The target was the HK97 gp10 family phage protein.

Target sequence: MIEMSFKGDFDTSKWLQRVKDQNLRSVLGDAASRGLAALQSATPTKTGKTASSWAYKTVKTSRGIKIVWYNTHVVDGVPIAIILQYGHGTRQGGYVKGQDYINPAMRPIFKEIDEMVRKALE

Starting minibinder sequence: QPPRNYVRMLSQRFPVRERGREFPVVVLLIRFEEENELLTRAEMLREMREAAEEVAAEAAERMEEAEAQ

Folding the sequences together gives this model.
């Protein structure tokens, strides 16, 4: 989880106009696509179906923008991207430790988005 | 003059369960807030979970339709 904030130096109507104009959403869409590529590259099974099953969606709201990345790869009811991240128990009683690959992959993307948003509001 | 507006960015990972399927979801929320109307972190996380659930439901529906063909 990453949290960032800063004060905007614009009045509220200017912010809302920029969101409504879709300009910021279009620029963020490029960064969202690079986030998709970063997740694909960082997924521990890079050549497998798991890595290629990342997708994203951008949702515009009245007060902002949400970008949602998700993975649809499931094998025998097991969501593979989840168990790679969090780990899982085995039927033999052992445990396979997870790898935090998502945060390191996305951290540079979130920094890039933060810079884009700061520029758009200045 | 000091700014009266804030831009908040919060990211969170969710496992989201829809139609018997679990999805790893990463949500980035970018929110434009006025000084006197800031959401709490819990409220922001709730908005993010709702968005994750909507996307996962759409994905699960499309997967079921593809499997039925």
């Amino acid at each position: 989880m990453i949290e960032m904030s800063f004060k905007g130096d614009f009045d509220t109507s200017k912010w809302l106009q920029r969101v409504k104009d879709q300009n910021l959403r279009s620029v963020l869409g490029d960064a969202a696509s690079r986030g998709l590529a970063a997740l694909q590259s960082a997924t521990p099974t890079k050549t497998g179906k798991t890595a290629s099953s990342w997708a994203y969606k951008t949702v515009k709201t009245s007060r902002g923008i949400k970008i949602v990345w998700y993975n649809t790869h499931v094998v025998d009811g097991v969501p593979i991207a989840i168990i790679l991240q969090y780990g899982h128990g085995t039927r033999q009683g052992g445990y396979v430790k997870g790898q935090d690959y998502i945060n390191p992959a996305m951290r540079p993307i979130f920094k890039e988005i933060d810079e884009m948003v700061r520029k758009a509001l200045e | 003059q000091p700014p009266r507006n804030y831009v908040r960015m919060l990211s969170q990972r969710f496992p989201v369960r829809e139609r018997g399927r679990e999805f790893p979801v990463v949500v980035l929320l970018i929110r434009f807030e006025e000084e006197n109307e800031l959401l709490t972190r819990a409220e922001m996380l709730r908005e993010m979970r709702e968005a994750a659930e909507e996307v996962a439901a759409e994905a699960a529906e499309r997967m079921e339709e593809a499997e039925a063909q």

All structures and effects on binding were computed predictions rather than measurements.

The first candidate carried F to Y at position 23 and A to L at position 59 of the binder, where the old side chains touched target T72 and Y70, respectively. It was predicted to bind more weakly than the template, the best design so far. No reliable complex emerged. The larger L may have crowded the helix against target Y70, although the added hydroxyl at position 23 could also have been responsible.

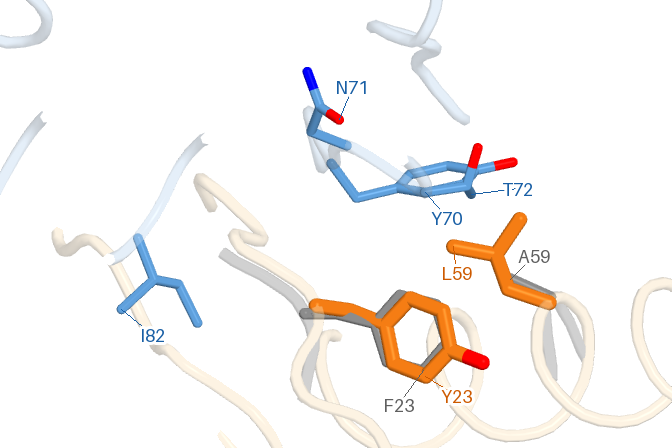
A to L at position 59 and F to Y at position 23, overlaid on the template's pose near target Y70 and T72, with old side chains gray, new ones orange and target residues blue. Each close-up shows one of several predicted models, with close polar atoms joined by dashes; the text counts only contacts that most of the models share.

Next came L to S at position 10, which lay against target M1 and E3, and E to W at position 37, a loop residue salt-bridged to target R63. Swapping these in left a weaker predicted binder. S10 only grazed the target, W37 found no stable partner, and binder V7 lost contact with target L121. Reduced packing, the missing charge pair or both probably contributed.

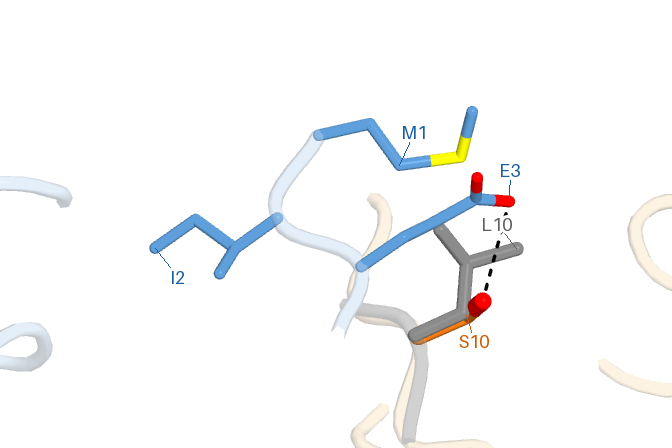
L to S at position 10, with target M1, I2 and E3.

The mutation V to L at position 25 altered a second-strand residue that brushed target V68, W69 and Y70. Predicted binding was severely impaired, and the candidate could not be placed with confidence. Such light contacts did not explain the loss, but β-branched V favors strands and may have supported the local structure.

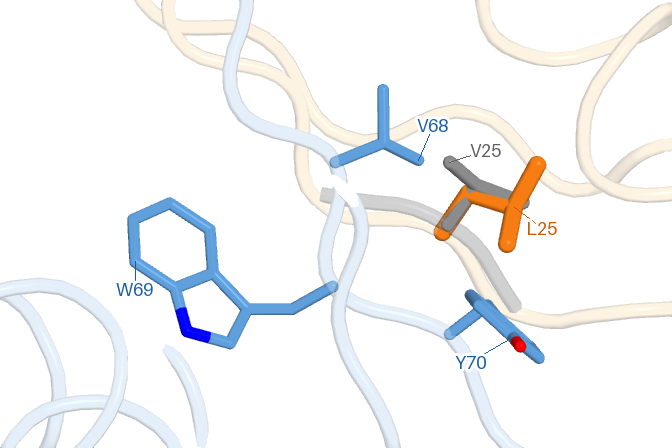
V to L at position 25, with target V68, W69 and Y70.

Q to N at position 1, which had no lasting target contact, was combined with V to Q at position 7, which paired with the backbone of target F6 and touched F6 and L121. With these introduced, the predicted affinity fell, and the binding mode became uncertain. A polar amide among nonpolar neighbors at position 7 was the likelier cause.

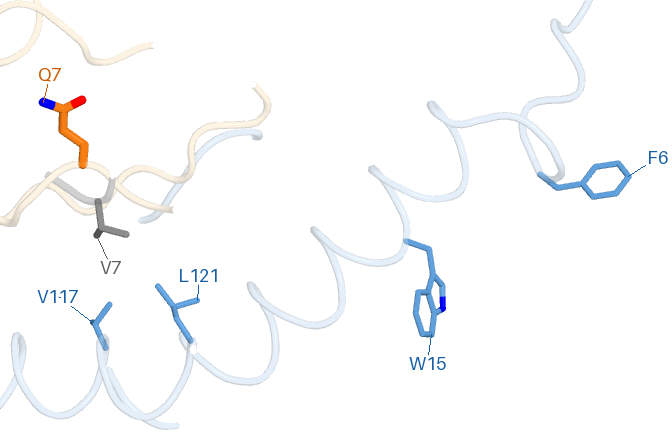
V to Q at position 7, with target F6, W15, V117 and L121.

Another candidate joined E to N at position 22, beside target P79, with R to E at position 41, a helix residue that touched target M1 and formed a salt bridge to E3. It came out behind the template in the prediction, without a dependable pose. Reversing the charge facing target E3 plausibly turned attraction into repulsion, though this was not tested alone.

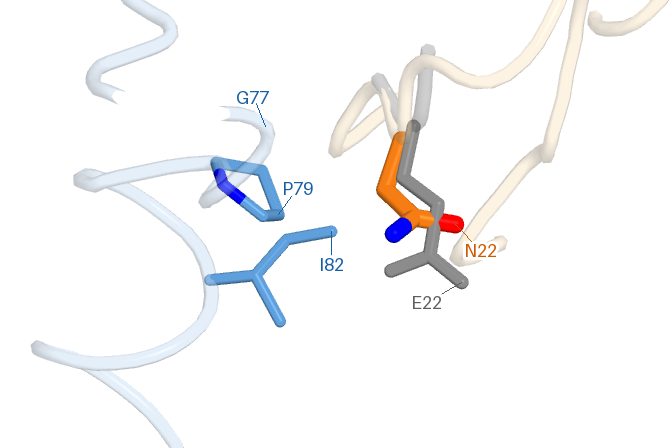
E to N at position 22, with target G77, P79 and I82.

I to G at position 30 was evaluated at a site that touched target L28 and hydrogen-bonded to the backbone of target I65. This candidate was predicted to bind much more weakly than the template, and no trustworthy complex was obtained. G probably both emptied a hydrophobic site and loosened the strand.

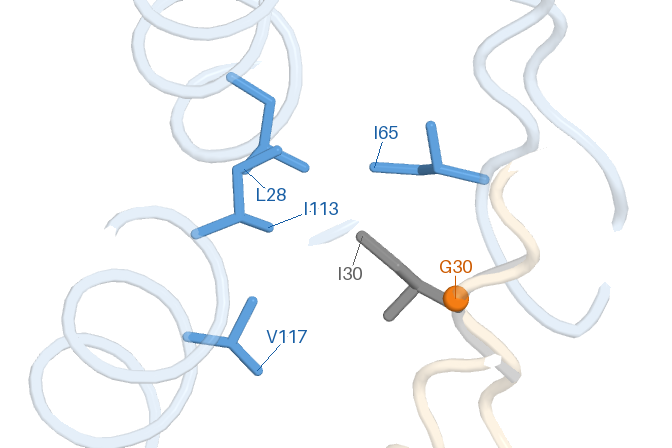
I to G at position 30, overlaid on the template's pose near target L28, I65, I113 and V117.

P to L at position 24 was paired with N to D at position 36. Binder P24 made a backbone hydrogen bond to target N71 and touched N71, A81 and I82, whereas N36 had no persistent partner. Swapping in the pair gave a far stronger predicted binder, which became the template. L24 kept the hydrogen bond and contacted target A81, I82 and now I102, while D36 stayed free. Better filling of this hydrophobic pocket was the likely reason, although the two mutations were not separated.

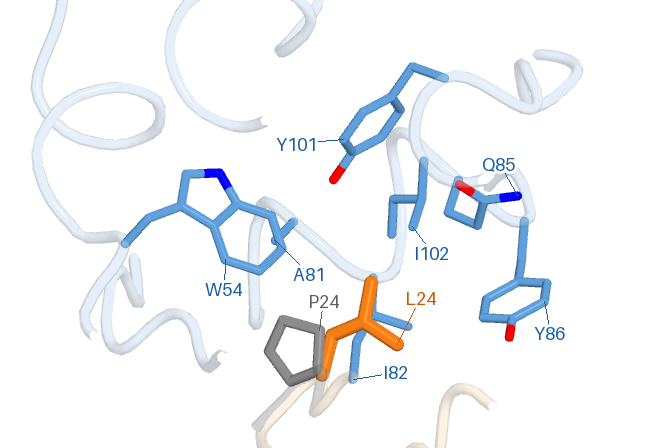
P to L at position 24, with target residues including A81, I82 and I102.

The next mutations were L to Y at position 28 and E to S at position 58. Binder L28 paired with the backbone of target I67 and nestled among I67, W69, F110 and I113, while E58 formed a salt bridge to target K57. Computed binding was impaired. Y28 kept the backbone bond but lost side-chain contact with I67, the salt bridge disappeared, and binder M9 parted from target I113. The ring may have fitted poorly, or the lost charge may have mattered.

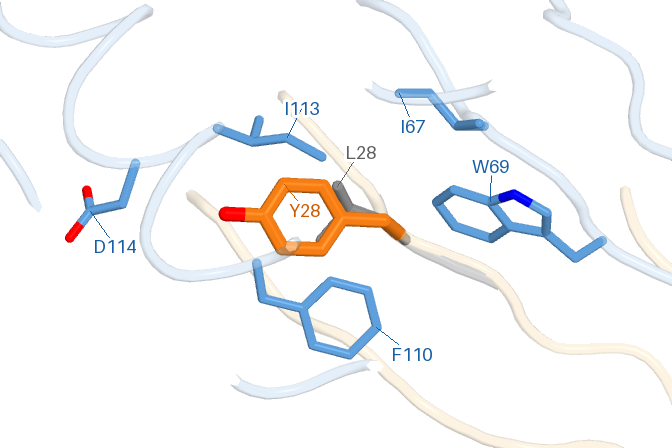
L to Y at position 28, with target residues including I67, W69, F110 and I113.

E to K at position 22 reversed the charge of the residue resting on target P79. With K introduced, the predicted affinity held steady, and the template was retained. K22 touched the same proline, suggesting that the contact depended on the side chain's methylene groups rather than its charge.

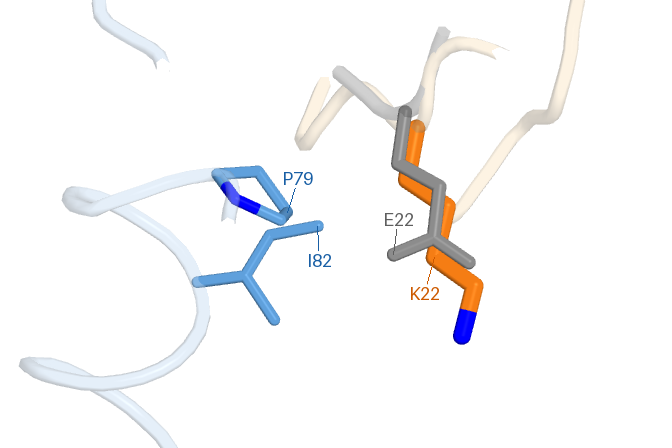
E to K at position 22, with target P79 and I82.

P to L at position 15, which skimmed target I82 and Y86, accompanied L to R at position 28, in the cluster of target I67, W69, F110 and I113. The candidate came out far behind the template in the prediction and had no well-defined pose. Burying a charge in that cluster was probably costly, though removing the proline could also have altered the first strand.

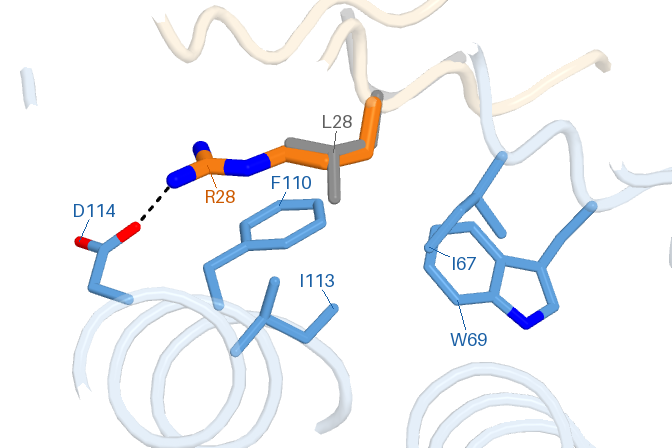
L to R at position 28, with target residues including I67, W69, F110 and I113.

N to T at position 5 was evaluated with L to N at position 24. Binder N5 hydrogen-bonded to target G8, F10 and T12, and L24 occupied the pocket of target A81, I82 and I102. This candidate was predicted to bind far more weakly. T5 still touched F10 but kept only the hydrogen bond to T12, while N24 retained only the I82 contact and lost its backbone bond to target N71. Weakened anchoring on both strands probably explained the drop.

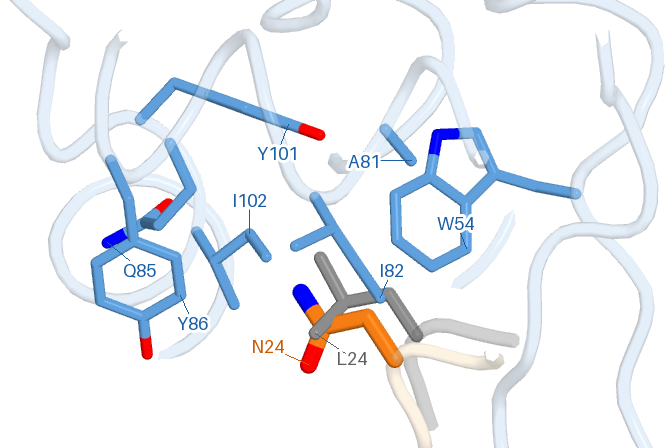
L to N at position 24, with target residues including A81, I82 and I102.

S to K at position 11 came with E to K at position 33. Binder S11 hydrogen-bonded to the backbone of target M1 and I2 and touched M1 and F110, while E33 had no regular contact. Swapping in both lysines left a much weaker predicted binder whose placement was unresolved. A long, charged side chain may not have fitted where S sat, although position 33 could not be excluded.

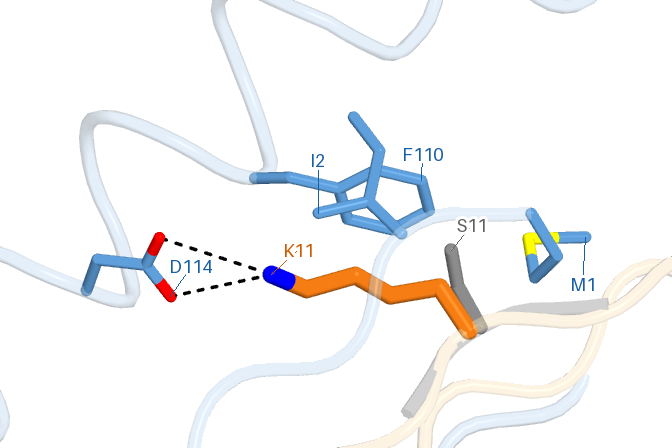
S to K at position 11, with target M1, I2, F110 and D114.

F to L at position 23, against target T72, was combined with E to Q at position 37, the salt-bridge partner of target R63. Predicted binding was preserved, and the template stayed. L23 made only glancing contacts, Q37 hydrogen-bonded to R63, and binder R8 lost a salt bridge to target E3. Neither the aromatic ring nor the charge at position 37 appeared essential.

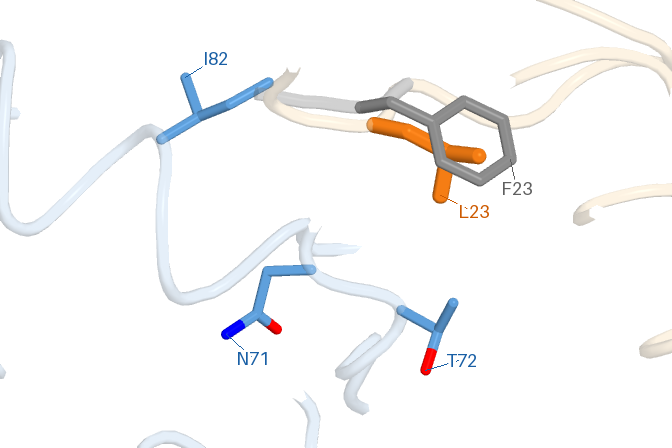
F to L at position 23, with target N71, T72 and I82.

Q to H at position 12 changed a first-strand residue that only brushed target M1. With H introduced, the predicted affinity rose, and this candidate became the template, still carrying L24 and D36. H12 touched M1 just as lightly, and the salt bridge from binder R8 to target E3 was lost, so the contacts did not explain the gain.

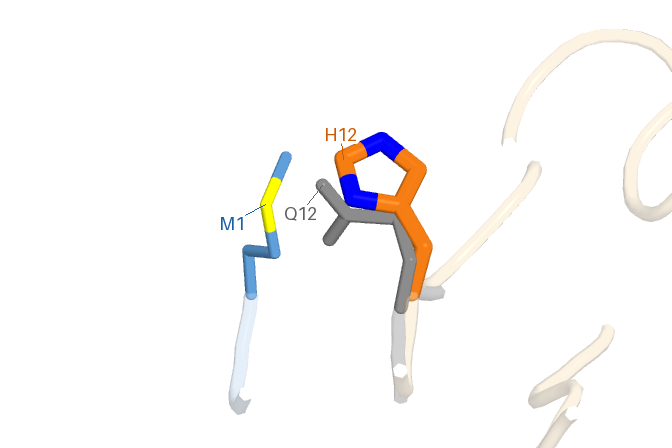
Q to H at position 12, with target M1.

V to W at position 7 enlarged a residue that met target F6 through both backbone and side chain. The candidate came out level with the template in the prediction and was not carried forward. W7 additionally reached target F10, D114, V117, R118 and L121, and binder M9 gained contact with target F110. The site evidently had room for a large nonpolar group, but the extra contact brought no computed benefit.

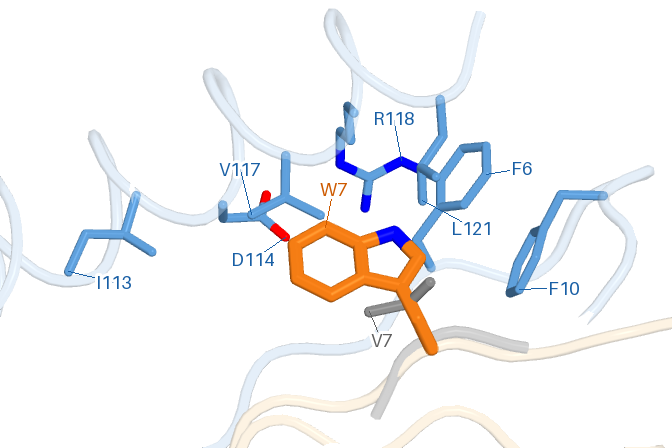
V to W at position 7, with target residues including F6, F10, V117 and L121.

V to A at position 27, against target V68, was evaluated with E to D at position 34, which grazed target T12. This candidate was predicted to bind about as strongly as the template, which was kept. A27 made little contact, D34 formed a salt bridge to target R63, and several contacts shifted elsewhere. Small gains and losses may have canceled out.

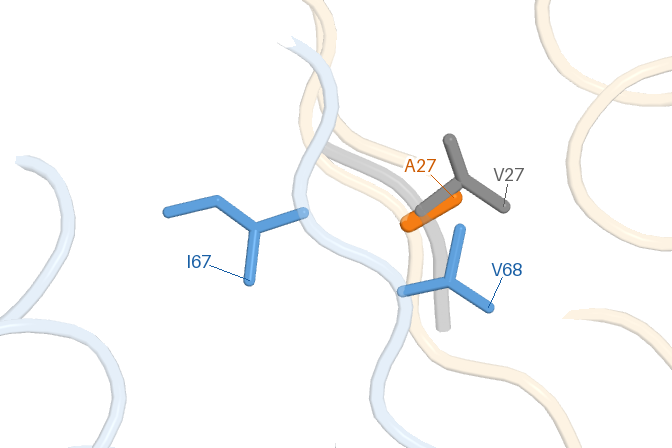
V to A at position 27, with target I67 and V68.

L to P at position 10 replaced the residue lying against target M1 and E3. Swapping in P left a far weaker predicted binder, with no convincing pose. Proline lacks an amide hydrogen and restricts the backbone, so it probably distorted the strand between binder M9 and S11, both of which paired with the target.

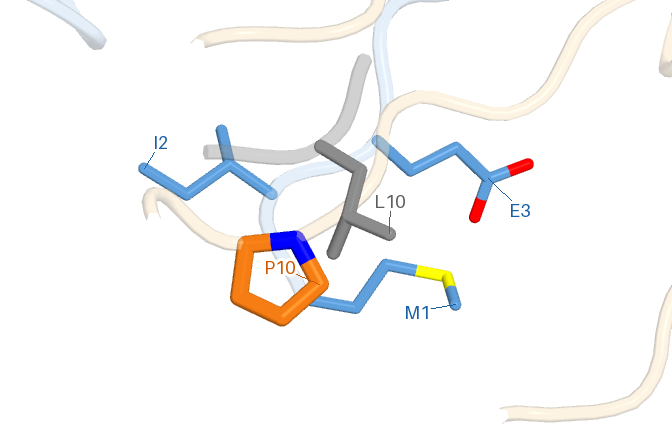
L to P at position 10, with target M1, I2 and E3.

V to L at position 25, now against target Y70, was combined with V to A at position 26, which touched target W54, W69 and I102. Computed binding was greatly impaired. L25 contacted target V68 and Y70, but A26 kept only its backbone bond to W69, and binder R13 lost target Q85 and N103. Stripping side-chain contact at position 26 probably hurt, although L25 alone had already caused a large predicted loss.

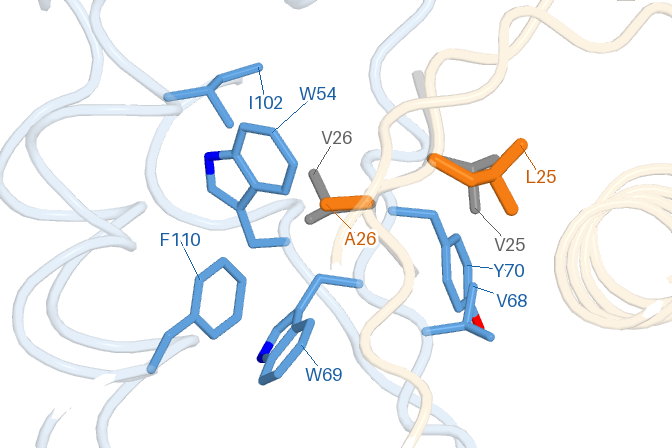
V to A at position 26 and V to L at position 25, with target residues including W54, W69, Y70 and I102.

The best design carried H12, L24 and D36. It had a confidently modelled interface and was predicted to bind far better than the starting design.

Final sequence: QPPRNYVRMLSHRFPVRERGREFLVVVLLIRFEEEDELLTRAEMLREMREAAEEVAAEAAERMEEAEAQ

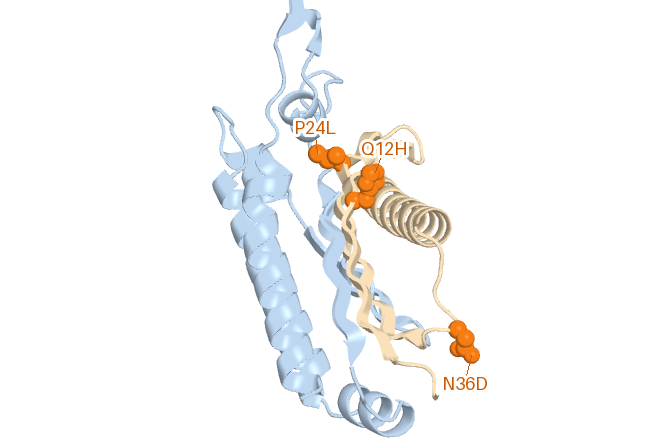
The final complex, with the target pale blue, the binder pale orange and side chains that differ from the start shown as orange spheres.

Overall, the predictions favored a binder with two strands pairing along the target's backbone: positions 5 to 11 along target I2 to G8, and positions 24 to 32 along target N71 to R63. The second strand was best served by nonpolar side chains, with L24 against target A81, I82 and I102, V25 and V26 around target W69 and Y70, L28 against target I67, F110 and I113, and I30 against target L28. The first strand suited a hydrogen-bonding N5, a nonpolar residue at position 7, L10, a small S11 and H12. Helix residues R41 and E58, opposite target E3 and K57, seemed worth keeping, although like several other preferences this rested on paired mutations. Positions 22, 23, 27 and 37 tolerated some substitution. The predictions argued against P at position 10, G at position 30, L at position 25, and polar or charged side chains in the hydrophobic pockets.